Design review of a minibinder against a Paenibacillaceae mRNA interferase

The target is an mRNA interferase from Paenibacillaceae, or possibly one domain of it, with this sequence: MAQIIDWLQTERTIQRGELYLCDLPAERGSVQSKYRPVIILQNNTGNRHSPTTLIAPLTRQNKPLPTHVHLREGIAGLLYDSHVLCEQIRTIDKSCLAKYIGKIDFDTEEFRNIEKSILISLGFK

The starting design is a helical minibinder of 85 residues: GLSAEERAEIFAKRAFEGKRKLAAKLGLPPPTPEEFDLLLAAFEQTRTVKQANDVVLNFLPLAVDDDEIDFMDDFKREAQRVFAQ

The predicted pose of the binder on its target:
């Protein structure tokens, strides 16, 4: 009882490198928003002060591209192997973030690979 | 339109069955009748689709698999229909 009600009242500040289940807004041509896991990519100054943030979605489907980063199961609380789709960076309203999953530490190979894949996606070297 | 109690029963039944199926897939214990009563009480206090979705998200084991995501999308559609009346 009290625990479920407490969920409805809880607020938190999001941090870069965190994973959330997110109710992603509908794409043009789509009728419905869809839940997808996402990683927060925006710097923490923006995360503190803006109603929006920058994310990339995750998928369990292995579609090999230079801009997809594999996260093995167990990383950041993930129960299954997942892939960050770094070419699909988008801005979302923070209200779309639904449930915290975990965090990828900045000093890991996984996070460095995400940063490299973002640079590739944006046309940097 | 539906009363808060009628909405809560629709949502609690959906969430309870969803967790039962996901728990079986994941090898986790099934939800208990006590958890169903907690779901009813929580859903009775919800007034928006987002609030109803949040109750479900905190109830499910959140394994980030396709079946759990599909359930959440289906639940959201049902909640949208229920609150639209």
């Amino acid at each position: 009882m009290a625990q479920i009600i407490d969920w409805l009242q809880t607020e938190r500040t999001i941090q870069r490198g965190e994973l959330y289940l997110c109710d992603l807004p509908a794409e043009r041509g789509s009728v419905q928003s869809k839940y997808r896991p996402v990683i927060i990519l925006q710097n923490n100054t923006g995360n503190r002060h803006s109603p929006t943030t920058l994310i990339a979605p995750l998928t369990r489907q292995n579609k090999p591209l230079p801009t997809h980063v594999h996260l093995r199961e167990g990383i950041a609380g993930l129960l299954y192997d997942s892939h960050v789709l770094c070419e699909q960076i988008r801005t979302i309203d923070k209200s779309c973030l639904a449930k915290y999953i975990g965090k990828i530490d900045f000093d890991t190979e996984e996070f460095r690979n995400i940063e490299k894949s973002i640079l590739i996606s944006l046309g940097f070297k | 339109g539906l009363s808060a109690e009628e909405r809560a029963e629709i949502f609690a039944k959906r969430a309870f069955e969803g967790k039962r199926k996901l728990a079986a897939k994941l090898g986790l214990p099934p939800p208990t009748p006590e958890e169903f009563d907690l779901l009813l009480a929580a859903f009775e206090q919800t007034r928006t689709v987002k609030q109803a979705n949040d109750v479900v998200l905190n109830f499910l084991p959140l394994a980030v698999d396709d079946d759990e995501i599909d359930f959440m999308d289906d639940f959201k559609r049902e909640a949208q229909r229920v609150f639209a009346q």

The site takes in the target's N-terminal residues Ile4, Trp7 and Leu8, strands bearing Asp23, Tyr35, Lys99 and Ile101, and a loop with Leu79 and Tyr80. The binder meets it with helices 2, 3 and 4 and the loop before helix 4. All structures and outcomes here are computed from predicted interfaces, not measured. Each trial mutates the current lead, the best binder so far.

Trial 1 pairs A42L in helix 2 with I69W in helix 4, which together appear to disfavor predicted binding. Originally, Ala42 rests against target Ile4 and Ile69 against target Tyr35. The variant cannot be placed reliably on the target, so crowding by the larger side chains is only a guess. The starting design stays.

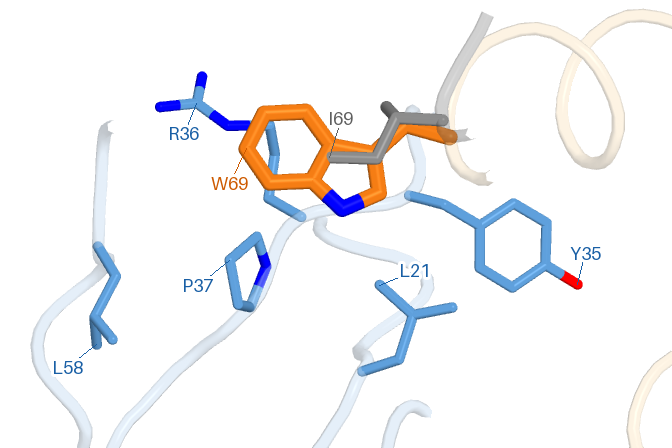
I69W near target Leu21, Tyr35 and Pro37, with the old side chain gray, the new one orange and target residues blue. Each close-up shows one of several predicted models, with close polar atoms joined by dashes; a bond that most other predictions lack is treated as absent in the text.

Trial 2 makes E68L in helix 4, an improvement in predicted binding that becomes the current lead. Neither side chain holds a steady target contact. Nearby, binder Val64 trades target Pro37 for Leu21 and Lys99, and binder Asp66 gains a backbone hydrogen bond to target Tyr80. Removing a charge from this acidic stretch may help it settle.

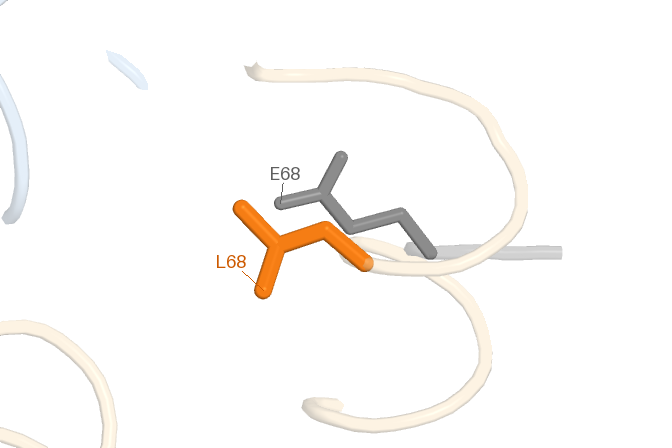
E68L, with no target residue close enough to draw.

In trial 3, with N58H and D66P, modelled engagement likely remains steady, and neither is kept. Binder position 58 touches target Trp7 either way. Proline in helix 4 lies against target Arg60 and Tyr80 but gives up the aspartate's salt bridge and backbone hydrogen bond. The contacts do not explain why this costs so little.

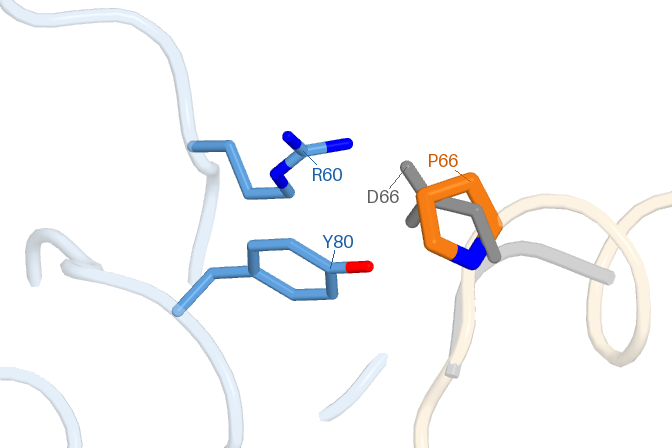
D66P with target Arg60 and Tyr80.

Trial 4, L26R in helix 1 with A41E in helix 2, yields a binder predicted to grip more firmly, and both are carried forward. Neither position has a stable target contact before or after. Binder Gln45 picks up target Ile4 while binder Arg77 leaves target Gln32, so the benefit may be indirect.

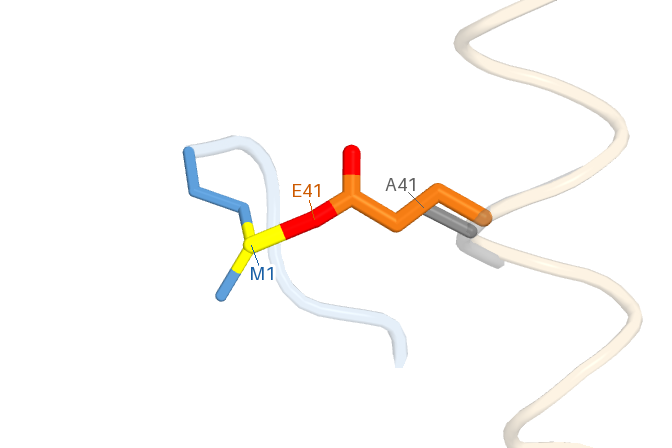
A41E with target Met1.

Trial 5 combines L38Y and L62A, which appear binding-neutral in the prediction and are left out. The tyrosine in helix 2 reaches target Ile4, which Leu38 does not steadily do in the current lead. Binder loop position 62 only grazes target Lys99 with either side chain, so shortening it probably sacrifices little.

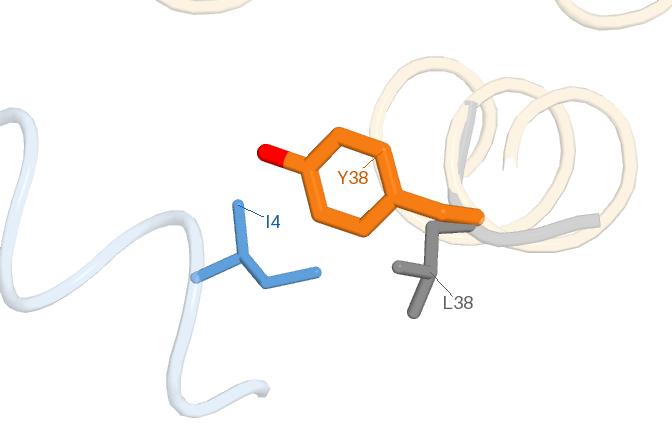
L38Y with target Ile4.

Trial 6, F59Y with P61I, is a step backward in predicted binding and is dropped. Tyr59 in helix 3 gains target Trp7, while loop position 61 loses its faint touch on target Lys99. Contacts with target Ile4, Leu8 and Ala98 disappear elsewhere. The rigid proline may help shape the loop, though its effect is not isolated.

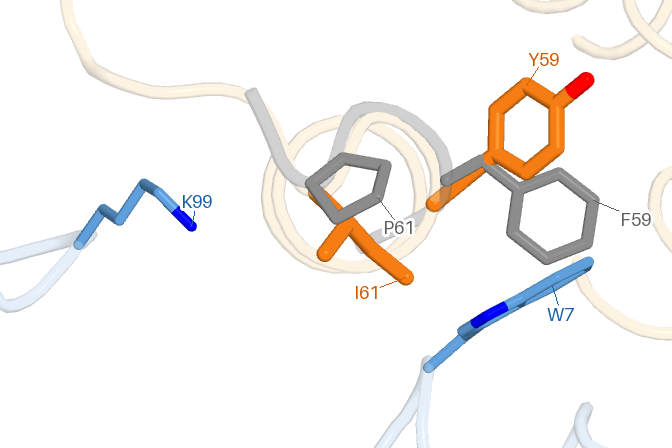
F59Y and P61I with target Trp7 and Lys99.

In trial 7, with A42W and Q45Y in helix 2, modelled engagement likely fades, and the current lead stands. Trp42 keeps target Trp7 and adds Ile4, while Tyr45 keeps target Ile4 and adds Met1 and Ile5. However, binder Asp54 and Leu57 lose target Leu8 and Ala98, respectively. Extra bulk on helix 2 may unseat helix 3.

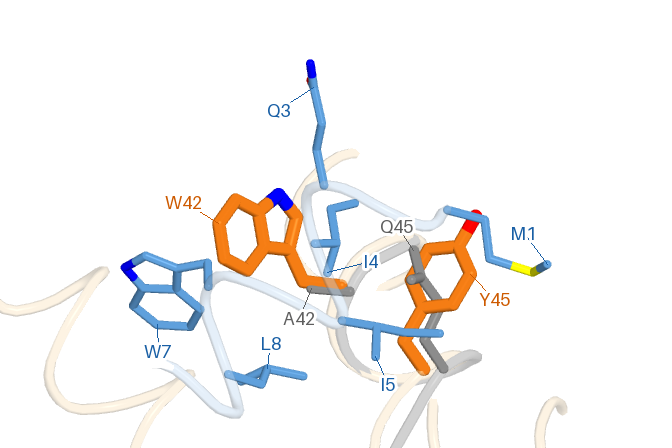
Q45Y and A42W with target Met1, Ile4, Ile5 and Trp7.

Trial 8 takes F59Y with K76V, which appear to strongly disfavor predicted binding and are discarded. No dependable complex emerges. In the current lead, Lys76 of helix 4 forms a salt bridge with target Asp23, hydrogen bonds to target Ser33 and lies against target Tyr35. Valine has neither that charge nor that reach. Since F59Y still allowed a defined complex in trial 6, K76V is the likelier cause.

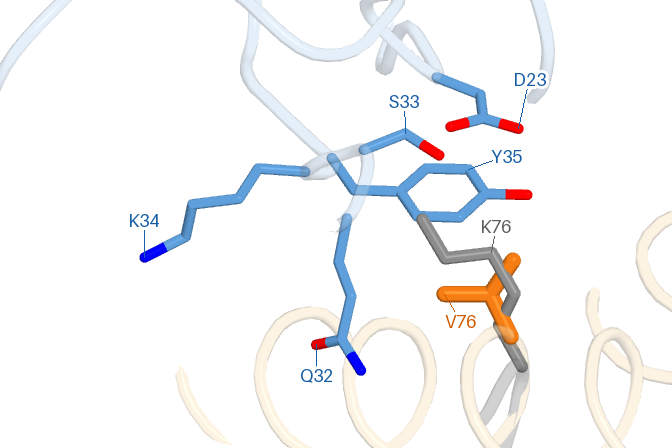
K76V with target Asp23, Ser33 and Tyr35.

Trial 9, A63F with V64M in the loop, yields a binder predicted to grip far less firmly, and neither is kept. Position 63 stays on target Leu79. Position 64 keeps target Leu21 and Ile101 but exchanges Lys99 for Pro37. The binder shifts and sheds contacts with target Ile4, Leu8 and Ala98, suggesting that the bulkier loop fits only at the expense of the helices.

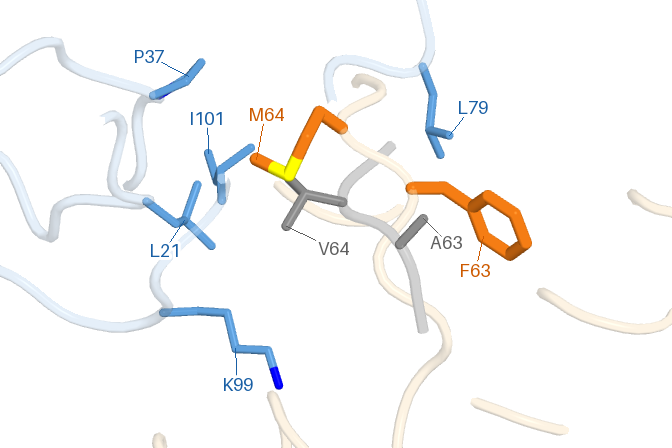
V64M and A63F with target Leu21, Pro37, Leu79, Lys99 and Ile101.

Trial 10, L60Q with D65I in the same loop, is a large step backward in predicted binding and is set aside. Gln60 makes a backbone hydrogen bond to target Lys99, which Leu60 only brushed. Position 65 moves from target Tyr80 to Ile101, and binder Val64 loses target Leu21. A hydrophobic replacement for the aspartate may pull the loop out of register.

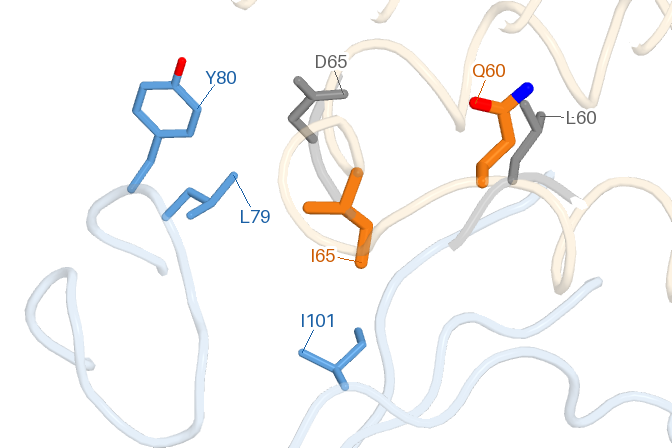
D65I and L60Q with target Leu79, Tyr80 and Ile101.

In trial 11, with K19R and Q51E, modelled engagement likely holds steady, leaving the current lead unchanged. Position 19 in helix 1 keeps its charge and still has no lasting target contact. Position 51 in helix 3 loosens on target Leu8, perhaps offset by a new backbone hydrogen bond between binder Leu60 and target Lys99.

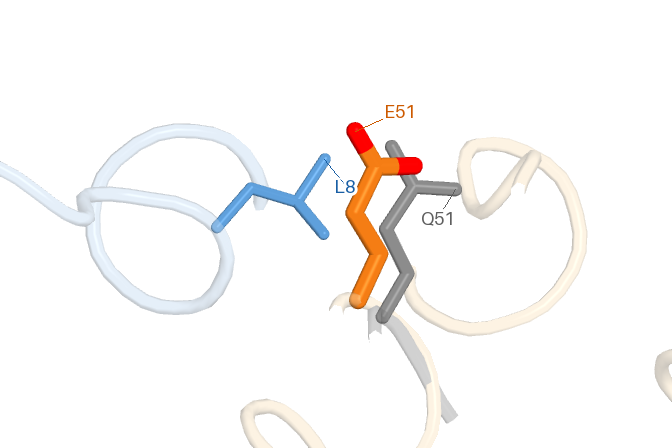
Q51E with target Leu8.

Trial 12, L57G with A63E, yields a binder predicted to grip more firmly, and it becomes the current lead. Position 57 in helix 3 exchanges packing against target Ala98 for a backbone hydrogen bond to target Lys99, while position 63 stays on target Leu79. The binder repositions, bringing its Leu38 and Leu39 onto target Trp7 and its Glu41 onto target Ile4. Glycine may let the backbone approach more closely, although the glutamate could share the credit.

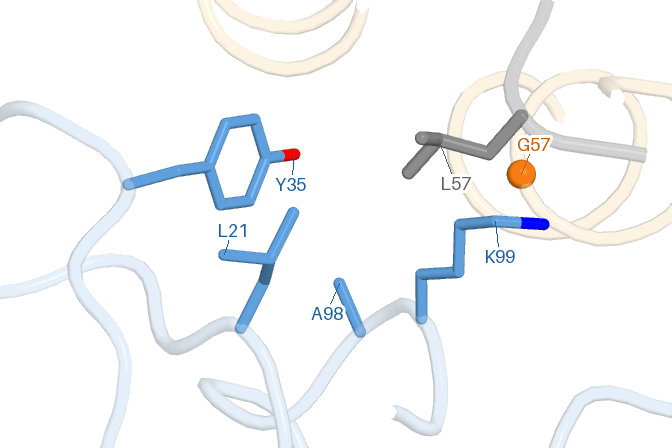
L57G with target Leu21, Tyr35, Ala98 and Lys99.

Trial 13 introduces L60W and E63Y, which together appear to strongly disfavor predicted binding and are rejected. Position 60 retains its backbone bond to target Lys99, and position 63 its contact with target Leu79. Yet binder Asn58 and Pro61 lose hydrogen bonds to target Gln9 and Lys99, respectively. The large rings may distort the loop while finding no new partners.

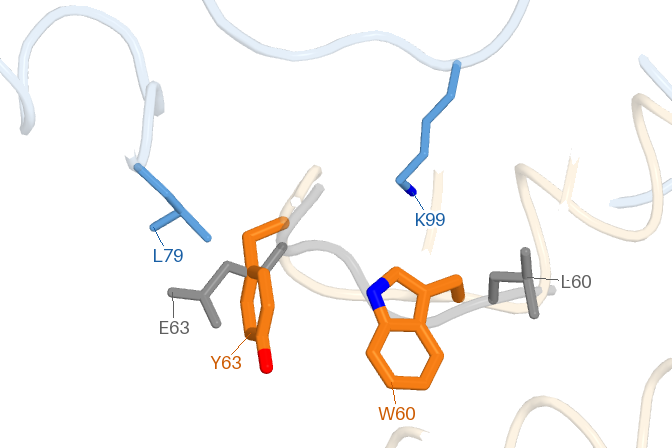
E63Y and L60W with target Leu79 and Lys99.

Trial 14, L38A with I69S, is a large step backward in predicted binding, and the current lead stays. Leu38 had covered target Ile4 and Trp7, and Ile69 target Leu21. The variant has no trustworthy placement, plausibly because the small replacements remove hydrophobic packing from separate parts of the interface at once.

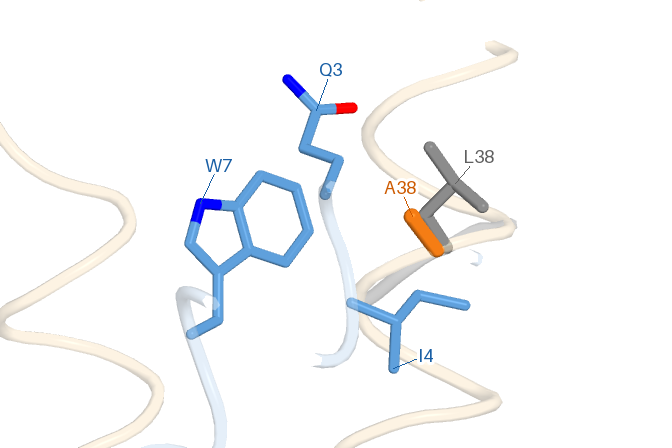
L38A laid onto the earlier design's pose, with target Gln3, Ile4 and Trp7.

In trial 15, with L60Y and D73E, modelled engagement likely weakens, so neither is adopted. Glu73 in helix 4 preserves the aspartate's contacts with target Lys34 and the Tyr35 backbone, and adds packing against that tyrosine. Tyr60 keeps the backbone bond to target Lys99. Binder Asn58 and Pro61 lose the same hydrogen bonds as in trial 13, which casts suspicion on a ring at position 60.

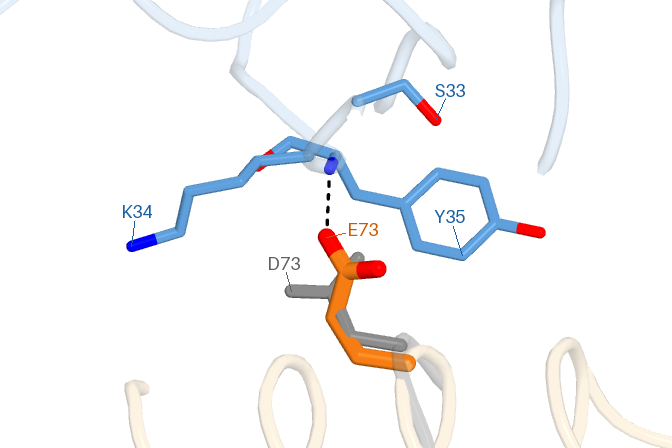
D73E with target Ser33, Lys34 and Tyr35.

Trial 16, L62D with I69Y, gives a binder expected to hold less firmly and is dropped. Asp62 turns a glancing contact with target Lys99 into a salt bridge, and Tyr69 adds target Pro37 to Leu21. However, binder Leu60 and Pro61 lose their backbone bonds to target Lys99, and binder Val64 leaves target Leu21. The new contacts seem to be worth less than those they displace.

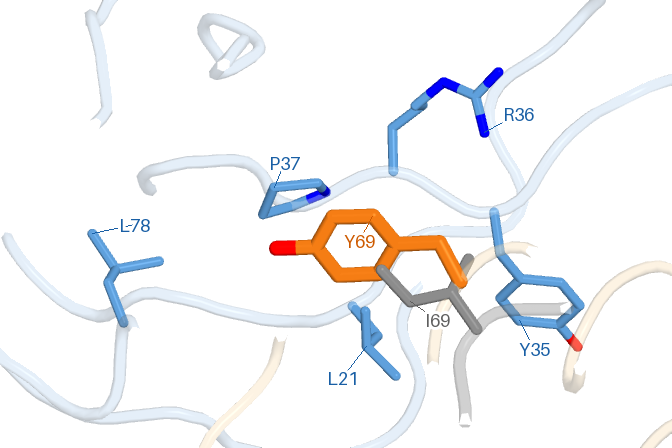
I69Y with target Leu21, Tyr35, Pro37 and Leu78.

Trial 17 makes D54E and V55L in helix 3, which together appear to favor predicted binding and are carried forward. Position 54 leaves target Thr10 and just reaches Ala98, while position 55 keeps target Trp7 but releases Leu8. Binder Leu38 gains target Ile5, and binder Lys50 hydrogen bonds to target Ser95, as other contacts with target Ile4 and Leu8 lapse. This mixed exchange does not clearly explain the gain.

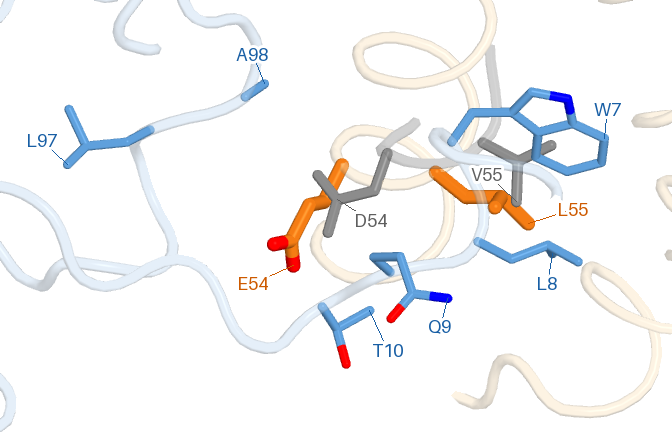
D54E and V55L with target Trp7, Leu8, Thr10 and Ala98.

Trial 18, F36Y in helix 2, is neither a gain nor a loss in predicted binding and is not kept. Neither ring engages the target consistently, so the added hydroxyl presumably has no partner there.

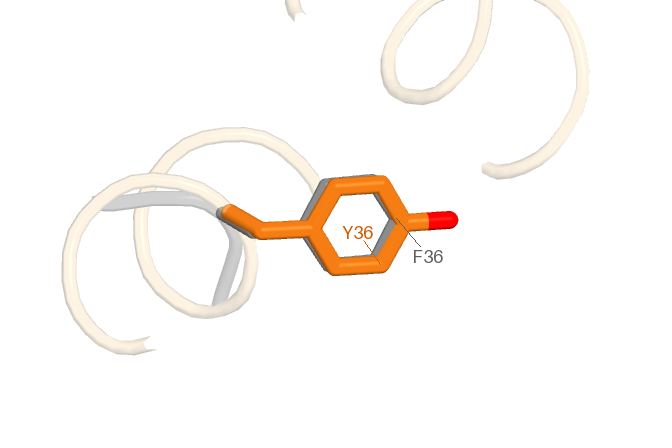
F36Y, with no target residue close enough to draw.

The best design overall comes from trial 17 and is predicted to bind far better than the start. It carries L26R, A41E, D54E, V55L, L57G, A63E and E68L: GLSAEERAEIFAKRAFEGKRKLAAKRGLPPPTPEEFDLLLEAFEQTRTVKQANELVGNFLPLEVDDDLIDFMDDFKREAQRVFAQ

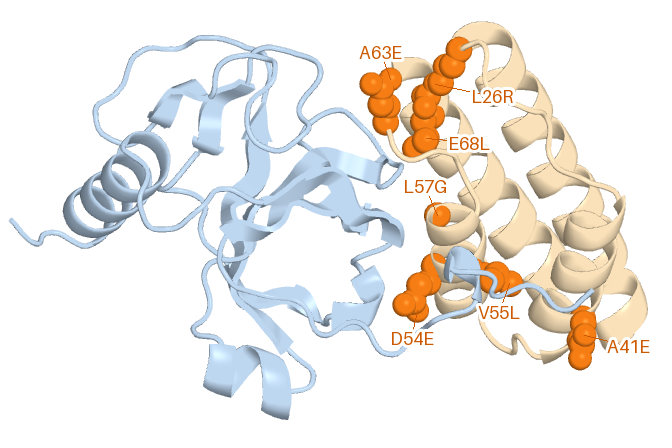
The final complex, with the target pale blue, the binder pale orange and side chains that differ from the start as orange spheres.

The predictions favor a binder that surrounds target Trp7 with mostly hydrophobic side chains, here Leu38, Leu39, Leu55 and Phe59, along with Asn58. At target Lys99 they favor backbone hydrogen bonds from binder Gly57, Leu60 and Pro61, with binder Leu68 packed alongside. A compact hydrophobic residue at binder position 64 suits target Leu21 and Ile101, and isoleucine at binder position 69 is worth keeping, since every pair that replaces it fares worse.

On the polar side, the favored design keeps a long, positive side chain at position 76 for target Asp23 and Ser33, and sets its Asn53, Met72 and Asp73 around target Tyr35. Binder Asp66 pairs with target Arg60, though that salt bridge appears dispensable.

The predictions argue against aromatic rings at binder positions 60 and 63, added bulk at 42, a hydrophobic residue at 65, and shortened side chains at 38 or 76. These warnings are inferred from paired mutations, so each is provisional. Overall, the favored changes are those that seem to seat the whole binder well, even from positions with no direct contact, while a new local contact often comes with losses elsewhere.